Interviewer: The target is a BON domain protein from Gimesia: MKLQGEIKTELFSNSDHQLVAQVKRVLQSSGYAPLAKVRVFAEEGKVCLEGEVPTYFMKQLAQTRVLPIEGVRRLTNELNVDRQYHHFT

The starting binder is a nanobody: QVQLQESGGGLVQAGGSLRLSCAASGYDISDYMIAWYRQAPGKEREFVAAITDGGVRFYADSVKGRFTISRDNAKNTVYLQMNSLKPEDTAVYYCAAWKSSSNTFDGYWGQGTQVTVSS

Predicted structure:
């Protein structure tokens, strides 16, 4: 098929942008405010999560929600557990 | 590297029950979080349930009250008890594991176990 190369190239570029957006949507829809603030990076299906979460539990929850997303080939979870991350308001 | 084997799938009528097993070999799962995922034809793979190394359990909203995840570290196995099954639960069920101290998962998915719920 003549368009296979173009489709492949465009899918990789679109996949990275779409993957970041979908990972952010999934984390934002989790109902946990710290997960909505996570920074997301993606390149060719390799996703990295960065930021701070208040508990080890929440770090693992982020991973469980991101792993099944189509296009995630590798997930690196660089979320830092900051036990001083408290609601100070 | 942890190797996992899913089993216990099959055909069942709506309202029925199945128990899935995720048996690990090569490593002791006591330090691992184990999760179940499922994928129905034409749909994205979705989270179902997870259990931490400390025994804390998570469930997707669509299965809360019907599914129960448990672990038996002595048998190196995690179970998913599925009750009150509905046709929309039809999917291939996969398990995944990652060590609680590890920050990287390479996204490998095995063949899973088929669950089919007929009305």
């Amino acid at each position: 098929m003549k368009l296979q190369g173009e489709i492949k190239t465009e899918l990789f570029s679109n996949s990275d942008h779409q993957l970041v957006a979908q990972v952010k949507r999934v984390l934002q829809s989790s109902g946990y405010a710290p997960l909505a603030k996570v920074r997301v990076f993606a390149e060719e299906g390799k996703v990295c999560l960065e930021g701070e979460v208040p508990t080890y539990f929440m770090k693992q929850l982020a991973q469980t929600r991101v792993l099944p997303i189509e296009g995630v080939r590798r997930l690196t979870n660089e979320l830092n557990v900051d036990r001083q991350y408290h609601h100070f308001t | 590297q942890v190797q996992l084997q899913e089993s216990g799938g099959g055909l069942v009528q709506a309202g029925g029950s199945l128990r899935l097993s995720c048996a690990a070999s090569g490593y002791d799962i006591s330090d691992y979080m184990i999760a179940w995922y499922r994928q129905a034809p034409g749909k994205e793979r979705e989270f179902v349930a997870a259990i931490t190394d400390g025994g804390v359990r998570f469930y997707a909203d669509s299965v809360k009250g019907r599914f129960t995840i448990s672990r038996d570290n002595a048998k190196n196995t995690v179970y998913l008890q599925m009750n009150s099954l509905k046709p929309e639960d039809t999917a291939v069920y996969y398990c995944a594991a990652w060590k609680s101290s590890s920050n990287t998962f390479d996204g490998y998915w095995g063949q899973g176990t088929q669950v089919t719920v007929s009305s």

Where do they meet?

Designer: On a target helix and a nearby strand. Counting sequentially along each chain, binder Met33, Tyr37, Phe47, Phe58 and Trp98 cover the helix around target Phe57, Gln60, Thr64 and Leu67. In the binder's CDR3 loop, Asn103 and Phe105 form backbone hydrogen bonds with the strand's Asn77 and Leu75. All structures and binding outcomes here are computed predictions, not measurements.

Interviewer: What does A50N/G107D do?

Designer: Predicted affinity falls. Binder Ala50 in CDR2 and Gly107 in CDR3 only graze target Thr64 and Arg73, respectively. The mutant cannot be placed reliably, so the contacts don't say which mutation is responsible.

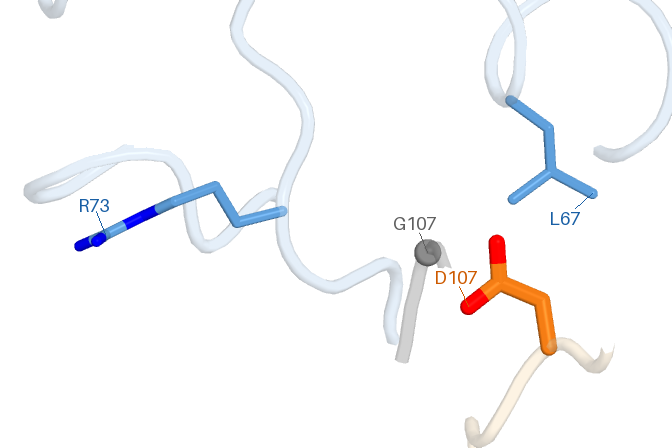
G107D near target Leu67 and Arg73, with the old side chain gray, the new one orange and target residues blue. Here and below, any dashes link polar atoms that lie close in one sampled model; the text follows the consensus of the predictions, so the two can differ.

Interviewer: And T104H?

Designer: Predicted affinity is lower. Binder Thr104 rests against target Arg74, between the CDR3 residues that pair with the strand. With histidine, no dependable binding arrangement emerges. Threonine's branched side chain favors an extended backbone, which may support that pairing.

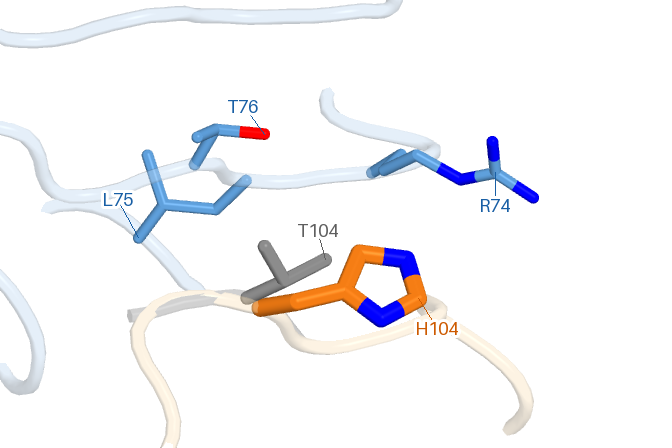
T104H beside target Arg74, Leu75 and Thr76.

Interviewer: How about S100R/S101R?

Designer: It lowers predicted affinity. In CDR3, Ser100 just brushes target Tyr56, and Ser101 has no consistent partner. The mutant's placement is uncertain, though adjacent long, positive side chains might disturb the loop.

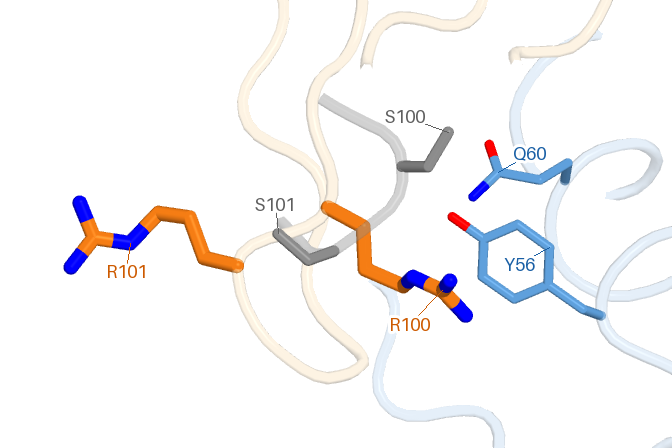
S100R/S101R with target Tyr56 and Gln60.

Interviewer: What happens with A50D/T104H?

Designer: Predicted affinity falls, and the complex is poorly defined. Histidine again replaces the threonine lying on target Arg74, while aspartate puts a charge where alanine skims target Thr64. T104H is unfavorable alone, so the aspartate's own effect is unclear.

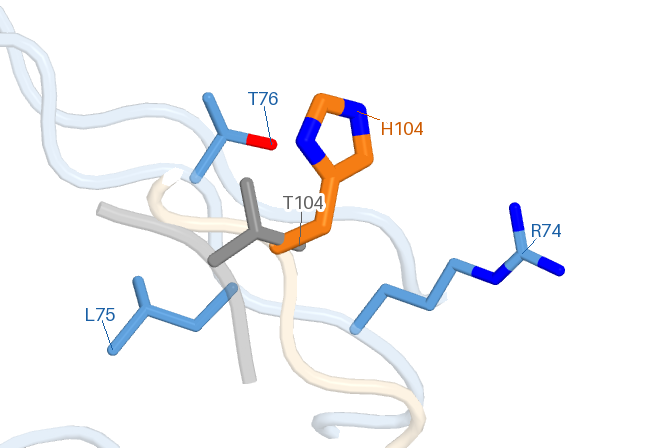
T104H, from A50D/T104H, with target Arg74, Leu75 and Thr76.

Interviewer: And G107R?

Designer: Predicted affinity is about the same, so the start remains the running best. Where glycine hardly reaches target Arg73, arginine lies against it, pairs with its backbone and hydrogen-bonds to the backbone of target Val72. Binder Phe105 also gains contact with target Gln63. The cost of ordering a flexible arginine may offset these additions.

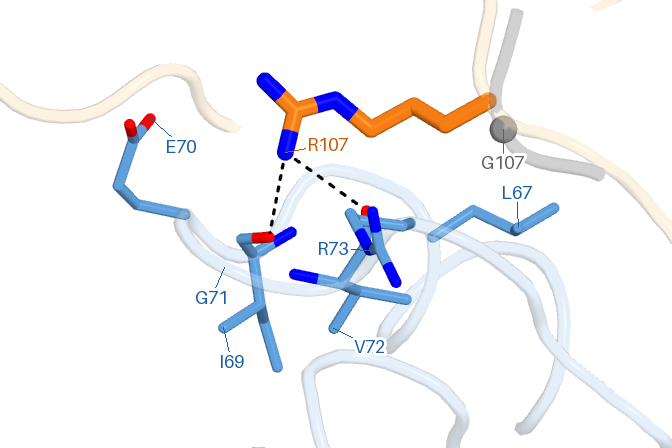
G107R near target Val72 and Arg73.

Interviewer: What does T104Q give?

Designer: Lower predicted affinity. Threonine's contact with target Arg74 gives way to an uncertain arrangement. Glutamine, like histidine, is polar but lacks a branch next to the backbone, which suggests that threonine's shape matters here.

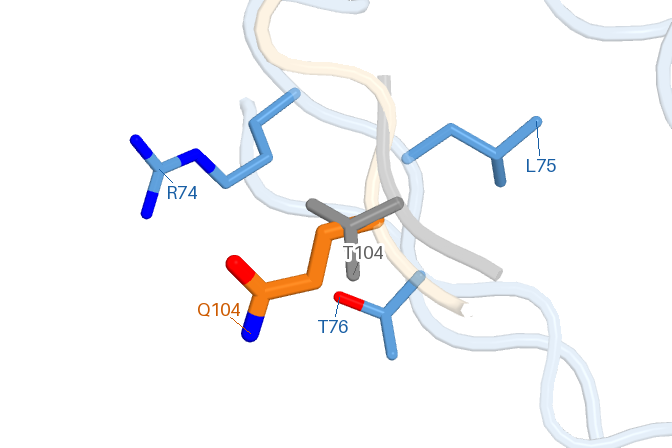
T104Q beside target Arg74, Leu75 and Thr76.

Interviewer: What about M33F, in CDR1?

Designer: Predicted affinity is essentially unchanged, and methionine stays. It sits against target Gln60, and phenylalanine keeps that contact while also reaching target Thr64. Either hydrophobic side chain seems adequate against this part of the helix.

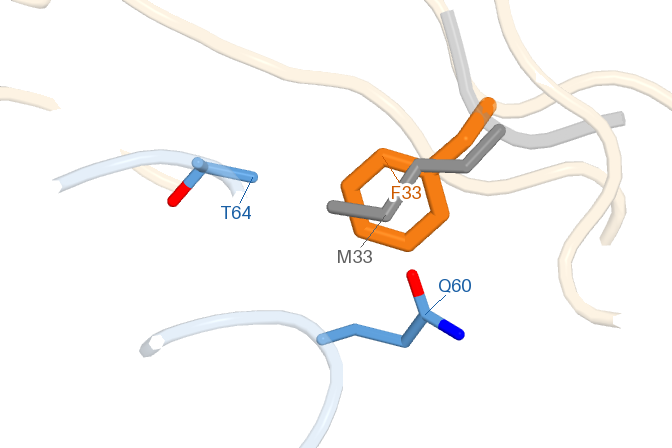
M33F with target Gln60 and Thr64.

Interviewer: And W98L/F105Y?

Designer: Predicted affinity holds roughly level, and neither mutation is kept. Binder Trp98 covers target Gln63, Thr64 and Leu67, whereas leucine only grazes Leu67. Binder Tyr105 keeps the backbone bond to target Leu75 but trades Leu67 for packing and a hydrogen bond with Gln63. Binder Thr104 also gains a hydrogen bond to target Thr76. The polar gains may balance the lost hydrophobic cover.

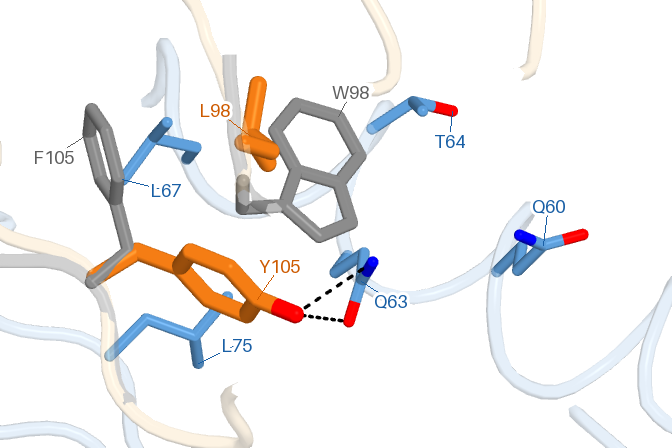
W98L/F105Y among target Gln63, Thr64, Leu67 and Leu75.

Interviewer: How does N103Y/F105L fare?

Designer: Its predicted affinity is lower. Both binder residues that pair with target Asn77 and Leu75 change, and no reliable complex results. Losing the aromatic ring on target Leu67 could be the cause, but this mutant doesn't separate the mutations.

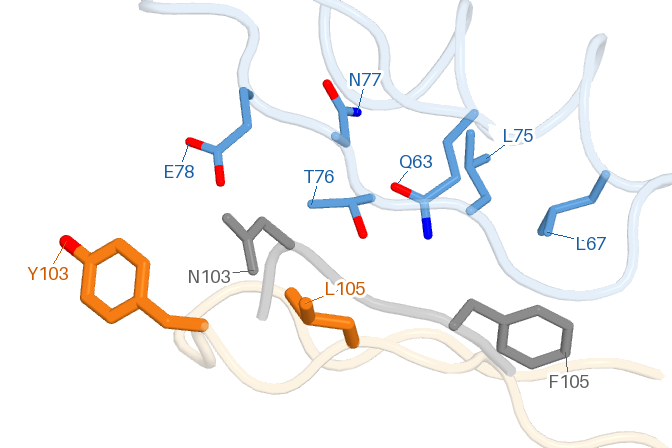
N103Y/F105L with target Gln63, Leu67, Leu75 and Asn77.

Interviewer: What about M33L/S100F?

Designer: Predicted affinity falls. A branched leucine replaces the flexible methionine on target Gln60, and a bulky ring replaces the serine near target Tyr56. Where they settle is unclear, so the contacts offer no explanation.

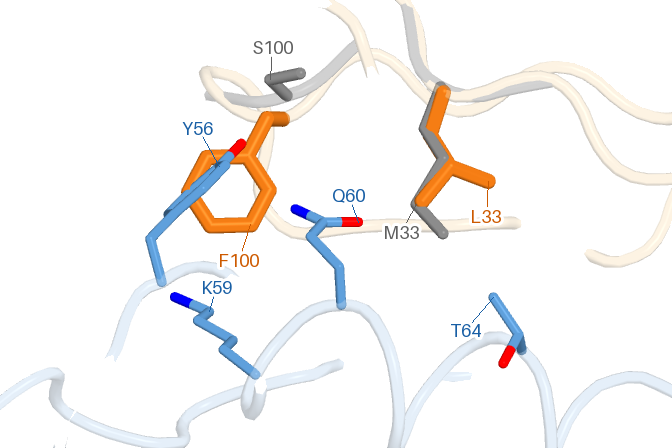
M33L/S100F near target Tyr56, Lys59, Gln60 and Thr64.

Interviewer: And S100I/D106N?

Designer: Predicted affinity is lower, with no trustworthy placement. Binder Asp106 forms a salt bridge with target Arg74, which neutral asparagine cannot do. Isoleucine also adds bulk near target Tyr56, so either mutation could be responsible.

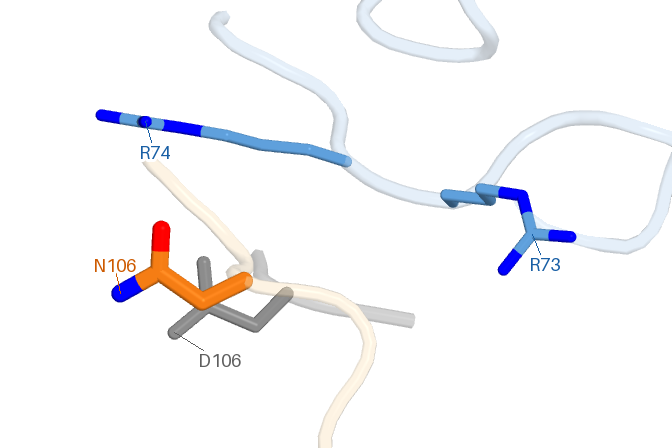
D106N beside target Arg73 and Arg74.

Interviewer: What does F105W do?

Designer: Predicted affinity rises, and this mutant becomes the running best. Tryptophan keeps phenylalanine's contact with target Leu67 and its backbone bond to Leu75, and now presses against Leu75 too. Binder Tyr37 also reaches Leu67. The larger ring probably fills the hydrophobic space between helix and strand more fully. The gain comes despite losing the salt bridge from binder Asp106 to target Arg74.

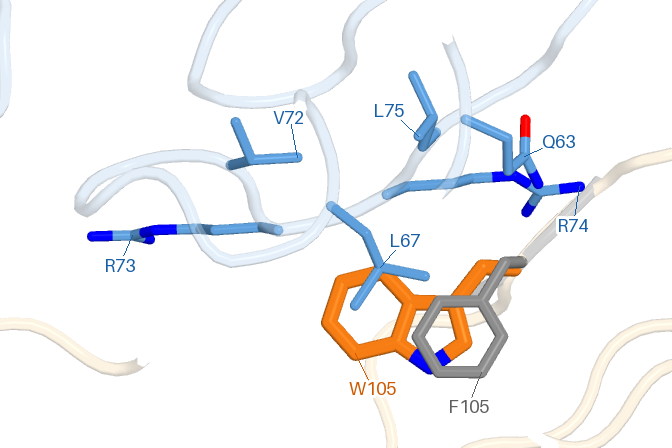
F105W among target Leu67, Val72 and Leu75.

Interviewer: From there, what about F58Y/W105F?

Designer: Predicted affinity falls below the running best. In CDR2, Phe58 by now touches target Phe57 and Gln60, and tyrosine does likewise. Phenylalanine at binder position 105 keeps the backbone bond but loses the packing against target Leu67 and Leu75. That loss is the likelier cause, even though binder Asp106 regains its salt bridge.

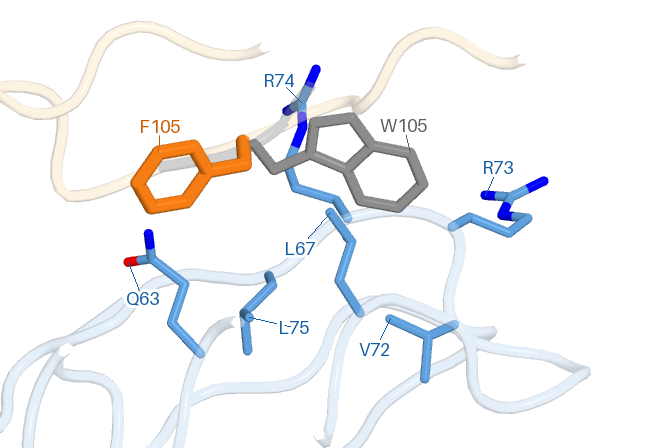
W105F among target Leu67, Val72 and Leu75.

Interviewer: And D53G/A96G?

Designer: Predicted affinity falls sharply. Binder Asp53 in CDR2 and Ala96 in CDR3 only skim target Tyr56 and Leu67, respectively, so their contacts don't explain it. The mutant has no settled placement; perhaps the glycines leave the loops too flexible.

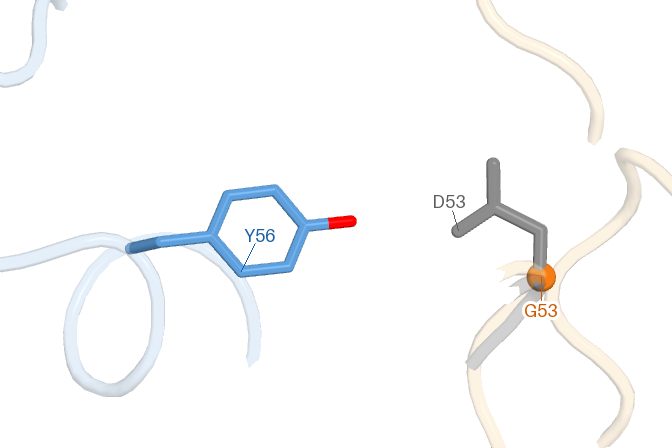
D53G near target Tyr56.

Interviewer: What happens with W105L?

Designer: Predicted affinity is far lower. Tryptophan spans target Leu67 and Leu75, while the leucine mutant cannot be positioned with confidence. Being hydrophobic is apparently not enough here, and a broad aromatic surface seems to matter.

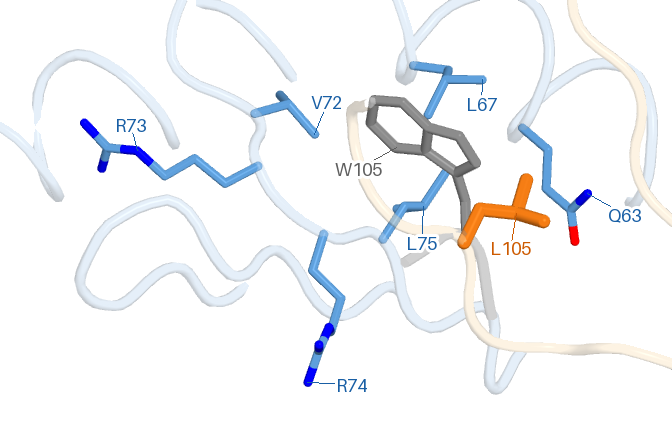
W105L among target Leu67, Val72 and Leu75.

Interviewer: And F58L/N103Y?

Designer: Predicted affinity is far higher, making this the running best. Binder Leu58 keeps contact with target Gln60 but lets go of Phe57. In the previous running best, binder Asn103 lies against target Lys59 and Asn77 and hydrogen-bonds to Gln60 and Gln63. Tyrosine gives up those bonds, retains the packing and the backbone pairing with Asn77, and adds packing against Gln63. Its ring may cover these side chains better, but neither mutation appears alone. N103Y also features in the unfavorable N103Y/F105L, where the leucine may mask a benefit.

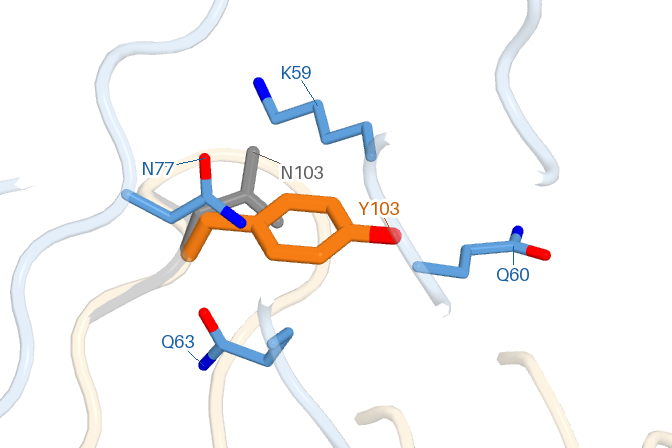
N103Y with target Lys59, Gln60, Gln63 and Asn77.

Interviewer: Which design is best overall?

Designer: The one carrying F58L/N103Y/F105W, with a confidently modelled interface and far higher predicted affinity than the start: QVQLQESGGGLVQAGGSLRLSCAASGYDISDYMIAWYRQAPGKEREFVAAITDGGVRLYADSVKGRFTISRDNAKNTVYLQMNSLKPEDTAVYYCAAWKSSSYTWDGYWGQGTQVTVSS

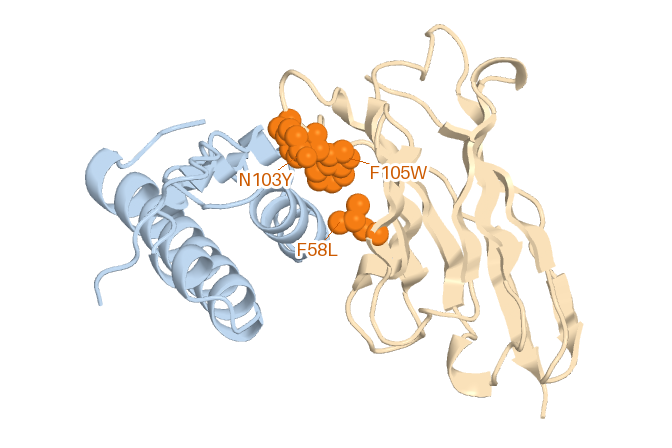
The final complex, with the target pale blue, the binder pale orange and the F58L/N103Y/F105W side chains as orange spheres.

Interviewer: So what does this target want from a binder?

Designer: The predictions favor a CDR3 whose backbone pairs with target Leu75 and Asn77, with tryptophan at binder position 105 against target Leu67, Val72 and Leu75. They favor threonine at 104, and tyrosine at 103 together with leucine at 58. Binder Tyr37, Phe47, Trp98 and Trp109 supply aromatic cover around target Thr64 and Leu67, while binder position 33 accepts methionine or phenylalanine against target Gln60.

In the binder, they disfavor leucine at 105, histidine or glutamine at 104, and the glycine pair at 53 and 96. Mutants with larger residues at 50 or 100 also fare poorly, though always alongside another mutation. Overall, the predictions favor filling the space between helix and strand over adding hydrogen bonds or preserving the salt bridge to target Arg74.